Fitting an antibody to a winged helix-turn-helix domain

The surface this antibody covers is a pair of short helices and the turn between them, with a neighboring helix along one edge. It offers exposed backbone, small hydrophobic patches and a scattering of charged side chains. The target is a winged helix-turn-helix domain-containing protein from Desulfosarcina, and the binder is an antibody Fv. All structures and binding effects here are computed predictions and may be mistaken.

Target: MQSEPDKKIALKQLRQERRQSIKKATAAMKAQRKTIKAIEASLSNGAATVPEIAVRAGIPTDEALWFIATMKKYGQVVEEGKDGGYYRYTSIHAEAEDKKTGDRP

Starting binder: VH: EVQLVESGGGLVQPGGSLRLSCAASGFTVSDYNMNWVRQAPGKGLEWVSYISANTGNPYYADSVKGRFTISRDNAKNSLYLQMNSLRAEDTAVYYCARALGGKYNPFYSAILAYWGQGTLVTVSS VL: DIVMTQSPLSLPVTPGEPASISCRSSQSLQFSKGKYLLDWYLQKPGQSPQLLIYLASNRASGVPDRFSGSGSGTDFTLKISRVEAEDVGVYYCMQSLNYYTFGQGTRLEIK

This is the structural model for those sequences.
């Protein structure tokens, strides 16, 4: 039904959409890795509750909750007692990271 | 001395776009959580977006999610807000705000200690 | 979402008298023992907002000691022991436990 030029335009549009989808997926994976790293760093000095983790990592509390729940499911963190109404969490395999606070006041 | 200077406000049609800039001096923009907060004429303050110092990830209020993009340029020491698909309810003075803390003192990362003078965005037919 | 409710919304005060502003959140703002993600901002007429009180009770640099913050959990109070003419403006509380939400504002006016 469509002519050869119409098929060529449609194929070009599909390729552009695929490239944008790949870019979005790559950016999402990088953001997830950064969030996991920030959460692990927040636990390097000891167990913490989800709100404490969120403050230390500089992320919203609901995001910290989602990542902690996922990390617990896959054995990367464990519950370690309670602090009031919140569980405290600790990392299973986190090395003690040298958290460079900087020499800056 | 910490300074924040917003620019890029103006009159725009509904559905249009604007890019706001915030030039920062006296600190490194990537060391702190950086925020946009807006105030509609005669109304209260509404948080719009922040970018995390620690992760570089952006966060948005539901009212702007999918339409606005926060970013920073470390070489220019500047914060940006790309606003697309603008609506009449986006009419406001937009403030750039720096947190008291961020990368090095995260307990203070949500305390909006420094504010610019604001830039007015008017979305009107 | 965390809802922030201020009371009163309008507060006429005679100079030299005390003033009290209430801020209530729909859920606890505690992030650590004894620490709450609740801040107070003042916007004077024609000016940008300025930080007044952070983490419920700490005065920001340069804020006079007639301003004090208190509260815990879901209930927070800003007090001005003796209102001065320069205190006129709109006072906002803000939660930062999950994203940021401002209260509606309390307009303090001189009678």
């Amino acid at each position: 039904m469509q002519s050869e030029p119409d098929k060529k335009i449609a194929l070009k549009q599909l390729r552009q959409e695929r490239r944008q989808s790949i870019k979005k997926a790559t950016a999402a994976m990088k953001a997830q890795r950064k969030t996991i790293k920030a959460i692990e760093a927040s636990l390097s000095n000891g167990a913490a509750t989800v709100p404490e983790i969120a403050v230390r990592a500089g992320i919203p509390t609901d995001e910290a909750l989602w990542f902690i729940a996922t990390m617990k499911k896959y054995g990367q963190v464990v519950e370690e007692g309670k602090d009031g109404g919140y569980y405290r969490y600790t990392s299973i395999h986190a090395e003690a990271e040298d958290k460079k606070t900087g020499d800056r006041p | 001395e910490v300074q924040l200077v917003e620019s890029g406000g103006g009159l725009v049609q509904p559905g249009g776009s604007l890019r706001l800039s915030c030039a920062a001096s006296g600190f490194t923009v990537s060391d702190y959580n950086m925020n946009w907060v807006r105030q509609a004429p005669g109304k209260g303050l509404e948080w719009v977006s922040y970018i995390s110092a620690n992760t570089g990830n952006p966060y948005y209020a539901d009212s702007v999610k999918g339409r606005f993009t926060i970013s920073r340029d470390n070489a220019k020491n500047s914060l940006y807000l790309q606003m697309n698909s603008l609506r009449a309810e986006d009419t406001a003075v937009y403030y750039c705000a720096r947190a008291l803390g961020g990368k090095y003192n995260p307990f203070y990362s949500a305390i909006l200690a420094y504010w610019g003078q604001g830039t007015l965005v008017t979305v009107s037919s | 979402d965390i809802v922030m409710t201020q009371s009163p919304l309008s507060l006429p005060v005679t100079p030299g008298e005390p003033a009290s502003i209430s801020c209530r959140s729909s859920q606890s703002l505690q992030f650590s023992k004894g620490k709450y993600l609740l801040d107070w901002y003042l916007q004077k007429p024609g000016q940008s907002p300025q930080l007044l009180i952070y983490l419920a009770s700490n005065r920001a640099s340069g804020v006079p000691d007639r301003f004090s913050g208190s509260g815990s959990g879901t209930d927070f109070t800003l007090k001005i022991s003796r209102v001065e003419a320069e205190d006129v403006g709109v006072y906002y509380c803000m939660q930062s436990l999950n994203y940021y939400t401002f209260g509606q504002g309390t307009r303090l006016e001189i009678k």

Binder residues are marked HC for the heavy chain or LC for the light chain, and unmarked residues belong to the target. Numbering runs sequentially along each chain. Each design mutates the working design, the best so far, and is compared with it.

We begin with HC Y59W and LC F31E. HC Y59, in CDR-H2, rests against I59, P60 and E63 and hydrogen bonds to E63, while LC F31, in CDR-L1, covers P51 and V55. The design ranks far worse, with no reliable pose. Tryptophan lacks the tyrosine hydroxyl, and glutamate brings negative charge close to E52, so either could be responsible.

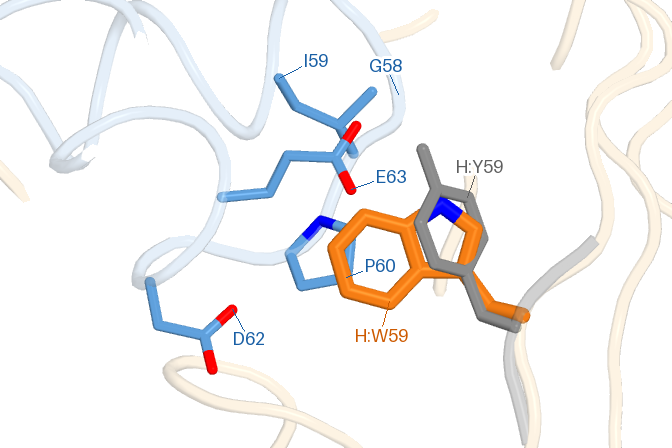
HC Y59W is overlaid on the earlier pose near I59, P60 and E63, with the old side chain gray, the new one orange and target residues blue. Throughout, dashed lines are the polar contacts of just the one model drawn; only those that persist from model to model count as bonds in the text.

The next design pairs HC P58T with LC N98L. HC P58 has no lasting contact with the target, but LC N98, in CDR-L3, sits against T61 and D62 and hydrogen bonds to their backbone. Predicted binding is weaker, and the placement becomes uncertain. Losing the amide is a plausible cause, though removing the proline could also loosen CDR-H2.

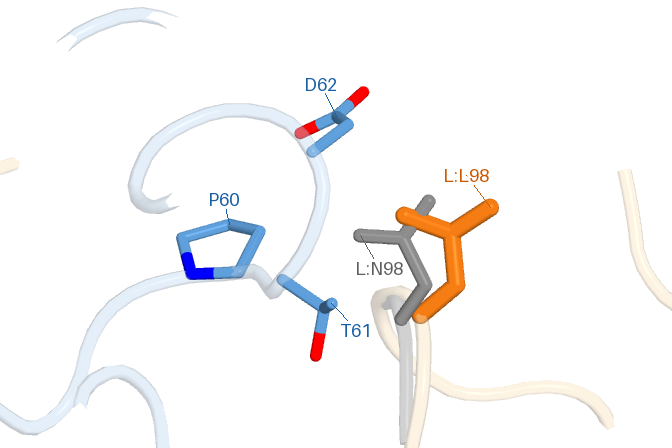
LC N98L is laid onto the earlier pose beside P60, T61 and D62.

HC Y59F removes the hydroxyl from the ring lying on I59, P60 and E63. With it comes LC L97H, at a residue whose backbone hydrogen bonds to T61. This pair ranks worse and has no dependable pose. Phenylalanine cannot make the tyrosine's bond to E63, but the histidine might also disturb CDR-L3.

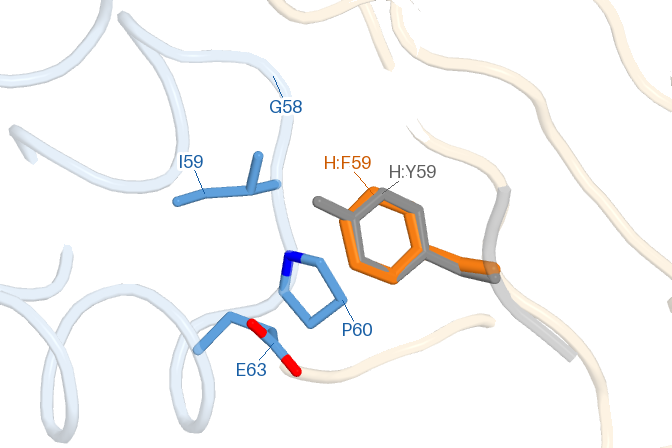
HC Y59F is shown with G58, I59, P60 and E63.

LC N98R, on its own, replaces the asparagine bonded to the backbone of T61 and D62. By the model, this antibody is much less likely to bind, and it finds no convincing position. A positive charge looks attractive beside D62, but arginine is probably too long to work so close to the backbone.

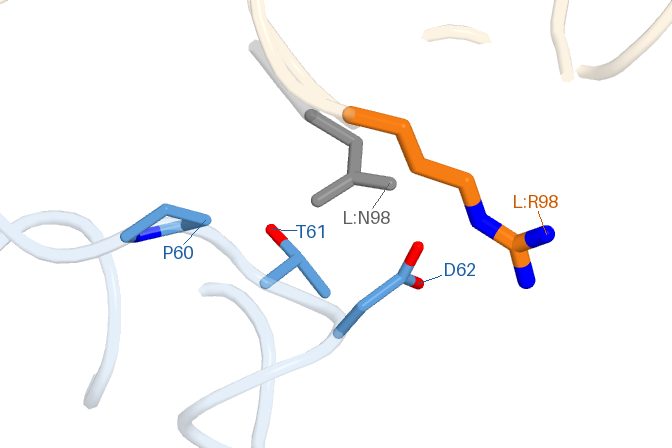
LC N98R appears next to P60, T61 and D62.

Now LC N98L is tested alone, putting a similarly sized hydrophobic side chain against T61 and D62. Predicted binding is reduced and the pose is unresolved. The leucine is therefore enough to cause a loss without HC P58T, presumably because its side chain cannot hydrogen bond.

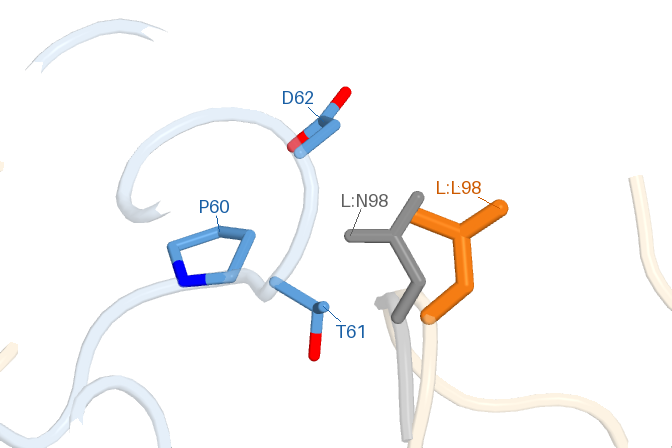
LC N98L is drawn with P60, T61 and D62.

HC T55E changes a CDR-H2 threonine that leans on K34, in the neighboring helix. The design ranks worse. Glutamate could in principle pair with that lysine, but there is no trustworthy pose to support this. A longer, charged side chain may simply fit poorly against the helix.

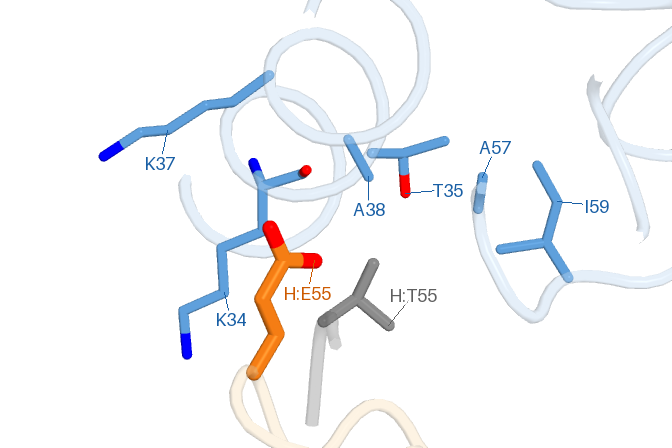
HC T55E is overlaid on the earlier pose near K34, T35 and A38.

HC N57K and HC Y59L alter CDR-H2 together. The asparagine touches A31 and hydrogen bonds to its backbone and to T35, while the tyrosine covers I59, P60 and E63. Predicted binding is much weaker, with no settled pose. Leucine gives up both the ring and its bond to E63, although this design cannot separate that loss from the lysine's effect.

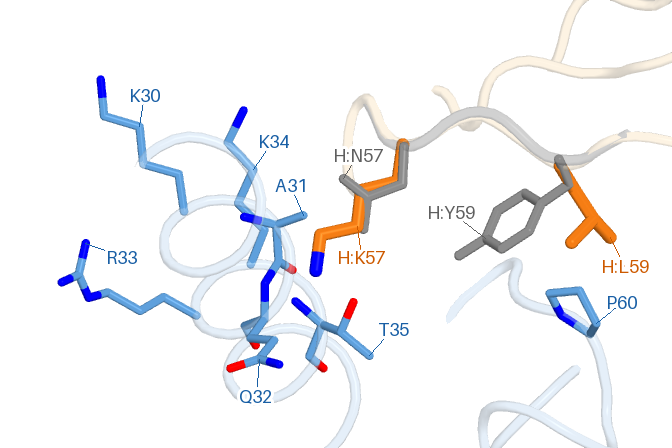
HC Y59L and HC N57K are laid onto the earlier pose near A31, K34, T35 and P60.

LC N98P puts a proline where the asparagine meets the T61 and D62 backbone. It ranks worse, and the model cannot place it with confidence. Proline has no polar side chain and restricts the loop's shape, either of which could spoil the fit. The starting antibody remains the working design.

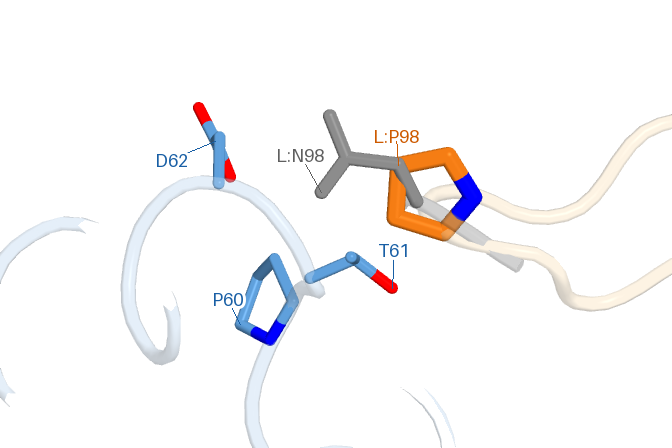
LC N98P sits beside P60, T61 and D62.

HC Y104G strips the side chain from a CDR-H3 tyrosine that makes no consistent contact with the target. Predicted binding is improved, and the mutation joins the working design. The glycine makes no consistent contact either, so the contacts do not explain the gain. Perhaps the loop settles more easily with less bulk and more flexibility.

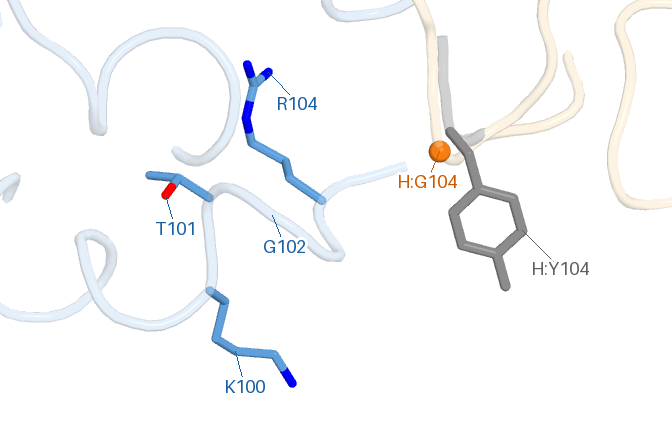
HC Y104G is shown with the target's K100, T101, G102 and R104.

HC N57K returns, this time with LC F31V. The asparagine again starts out bonded to A31 and T35, and the phenylalanine lies on P51 and V55. The design ranks better, and both mutations are carried forward.

HC K57 trades the old contacts for a salt bridge with E63. LC V31 nestles against P51 and E52, its backbone hydrogen bonding to T49, and HC T55 picks up contact with T35. Either mutation could account for the gain. Since the lysine is acceptable here, suspicion for the earlier HC N57K and HC Y59L result falls mainly on the leucine.

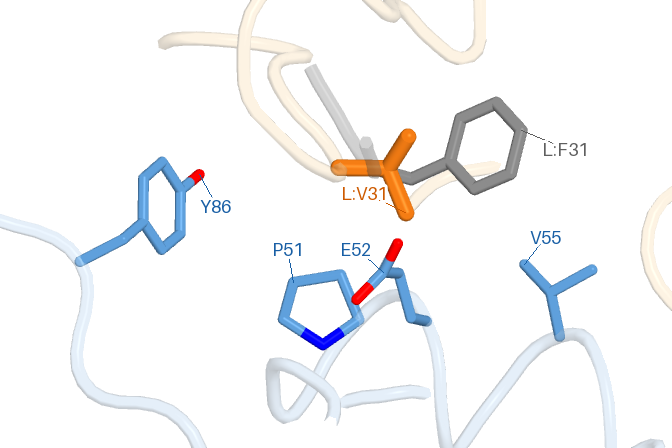
LC F31V is drawn among P51, E52, V55 and Y86.

HC S109G and LC Y99N each make a side chain smaller. In the working design, HC S109 hydrogen bonds to the backbone of V55, and LC Y99 lies against P60 and D62. Predicted binding is greatly reduced, and no clear pose emerges. Losing the ring over P60 is a likely contributor, though the glycine may matter too.

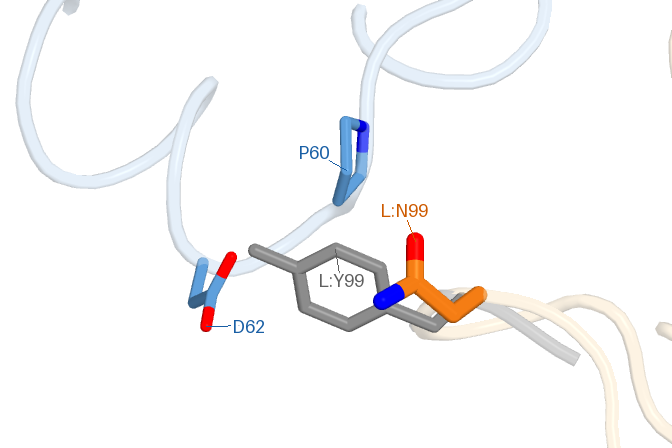
LC Y99N is shown beside P60 and D62.

HC S52N enlarges a CDR-H2 serine that hydrogen bonds to the backbone of G58, in the target's turn. This design ranks far worse and lacks a reliable placement. Asparagine can also hydrogen bond, so size and geometry are the likelier problem: the turn seems to come close enough to favor a short hydroxyl side chain.

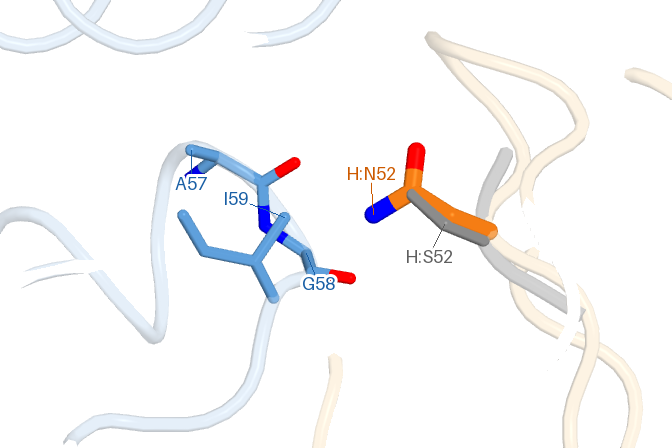
HC S52N is overlaid on the earlier pose at A57, G58 and I59.

LC Y99R swaps the ring on P60 and D62 for a long, positive side chain. The model rates it much less likely to bind. Yet the arginine still touches P60 and forms a salt bridge with D62. LC L97 gains a backbone-to-backbone hydrogen bond with T61, and LC N98 gains a hydrogen bond to D62 while losing its packing against T61. These contacts do not readily explain so large a drop, but a flat ring may suit P60 better than a flexible chain does.

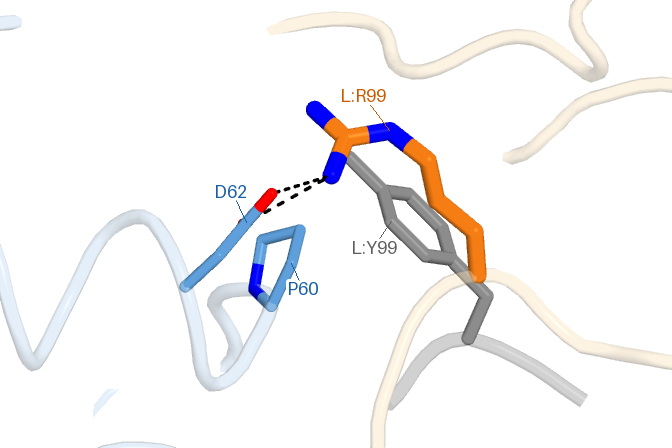
LC Y99R appears with P60 and D62.

HC K57Y replaces the lysine paired with E63. Predicted binding is far weaker, and the pose is in doubt. Tyrosine cannot form the salt bridge, and its bulky ring may fit where neither asparagine nor lysine would leave enough room, forcing the loop to shift.

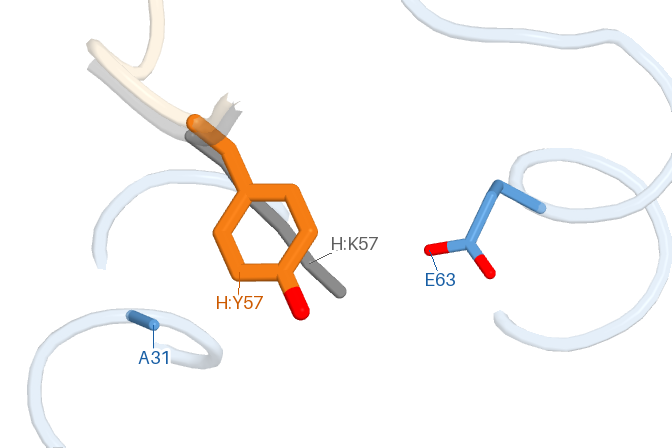
HC K57Y is shown near A31 and E63.

LC N98D keeps the shape of the residue bonded to the T61 and D62 backbone but makes it negative. It ranks far worse, without a credible pose. Aspartate loses the amide's hydrogen bond donor and probably repels D62. Taken with leucine, arginine and proline, this suggests that the site needs something compact, polar and neutral.

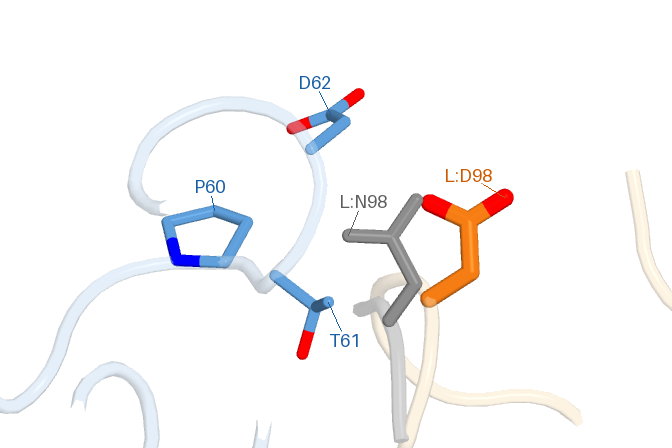
LC N98D is laid onto the earlier pose next to P60, T61 and D62.

HC F107D changes a CDR-H3 phenylalanine that only grazes E52, V55 and R56. Predicted binding is stronger, so the aspartate enters the working design. It rests against R56 and forms a salt bridge with it, which likely does more than a loosely placed ring. LC N98 also gains a hydrogen bond to D62. The gain comes even though HC S109 loses its bond to the V55 backbone and LC S32 stops packing against E52.

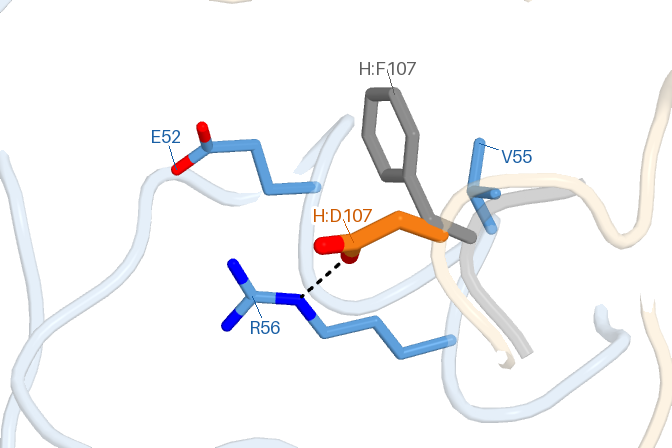
HC F107D is drawn with E52, V55 and R56.

HC T55R and HC P106E introduce opposite charges in different loops. The threonine lightly brushes K34, T35, A38, A57 and I59, and the proline lies against R56. The design ranks far worse, and its placement is uncertain. Arginine may be repelled by K34 or, like glutamate before it, be too long for this position. Replacing the proline could also unsettle CDR-H3, and the two effects cannot be separated.

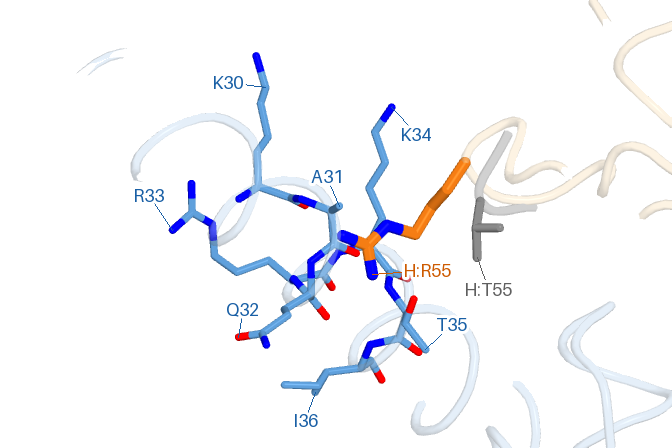
HC T55R is overlaid on the earlier pose near A31, K34 and T35.

The best design overall carries HC N57K, HC Y104G, HC F107D and LC F31V. It ranks far better than the starting antibody, and its predicted interface is confident.

Final binder: VH: EVQLVESGGGLVQPGGSLRLSCAASGFTVSDYNMNWVRQAPGKGLEWVSYISANTGKPYYADSVKGRFTISRDNAKNSLYLQMNSLRAEDTAVYYCARALGGKGNPDYSAILAYWGQGTLVTVSS VL: DIVMTQSPLSLPVTPGEPASISCRSSQSLQVSKGKYLLDWYLQKPGQSPQLLIYLASNRASGVPDRFSGSGSGTDFTLKISRVEAEDVGVYYCMQSLNYYTFGQGTRLEIK

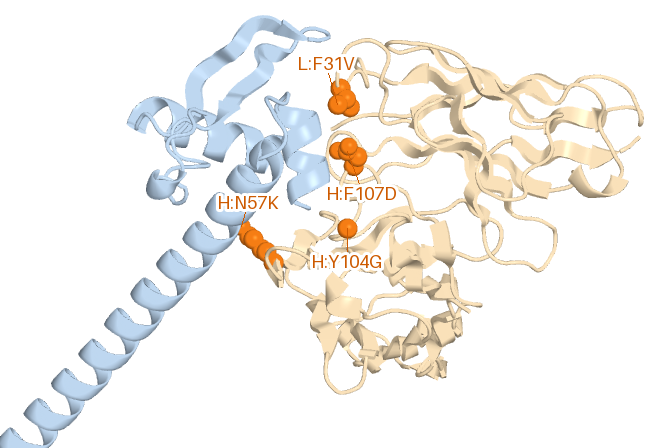
The whole final complex has the target in pale blue and the binder in pale orange, with orange spheres marking side chains that differ from the start.

On this target, the predictions favor close polar contact with exposed backbone. HC Y50, HC S52 and HC N54 bond to the stretch from R56 to G58, while LC L97 and LC N98 hold T61 and D62. Serine at HC 52 and neutral asparagine at LC 98 are preferred over every replacement tried.

Around P60, the predictions favor tyrosines at HC 59 and LC 99, although HC 59 is only ever changed alongside another position. LC V31, LC L37 and HC A110 provide modest hydrophobic cover for P51 and V55, and LC S32 offers a hydroxyl to E52. Charge is favored at the edges, with lysine at HC 57 facing E63 and aspartate at HC 107 facing R56. Glycine is preferred to tyrosine at HC 104, for reasons the contacts leave open.

The changes to avoid, by the model, are extra bulk against the turn, long charged side chains at HC 55, and charge at LC 98 or LC 99. A nearby opposite charge is not enough to justify a mutation here. The favored salt bridges come from positions that can reach a partner while leaving the central backbone contacts and tyrosines in place.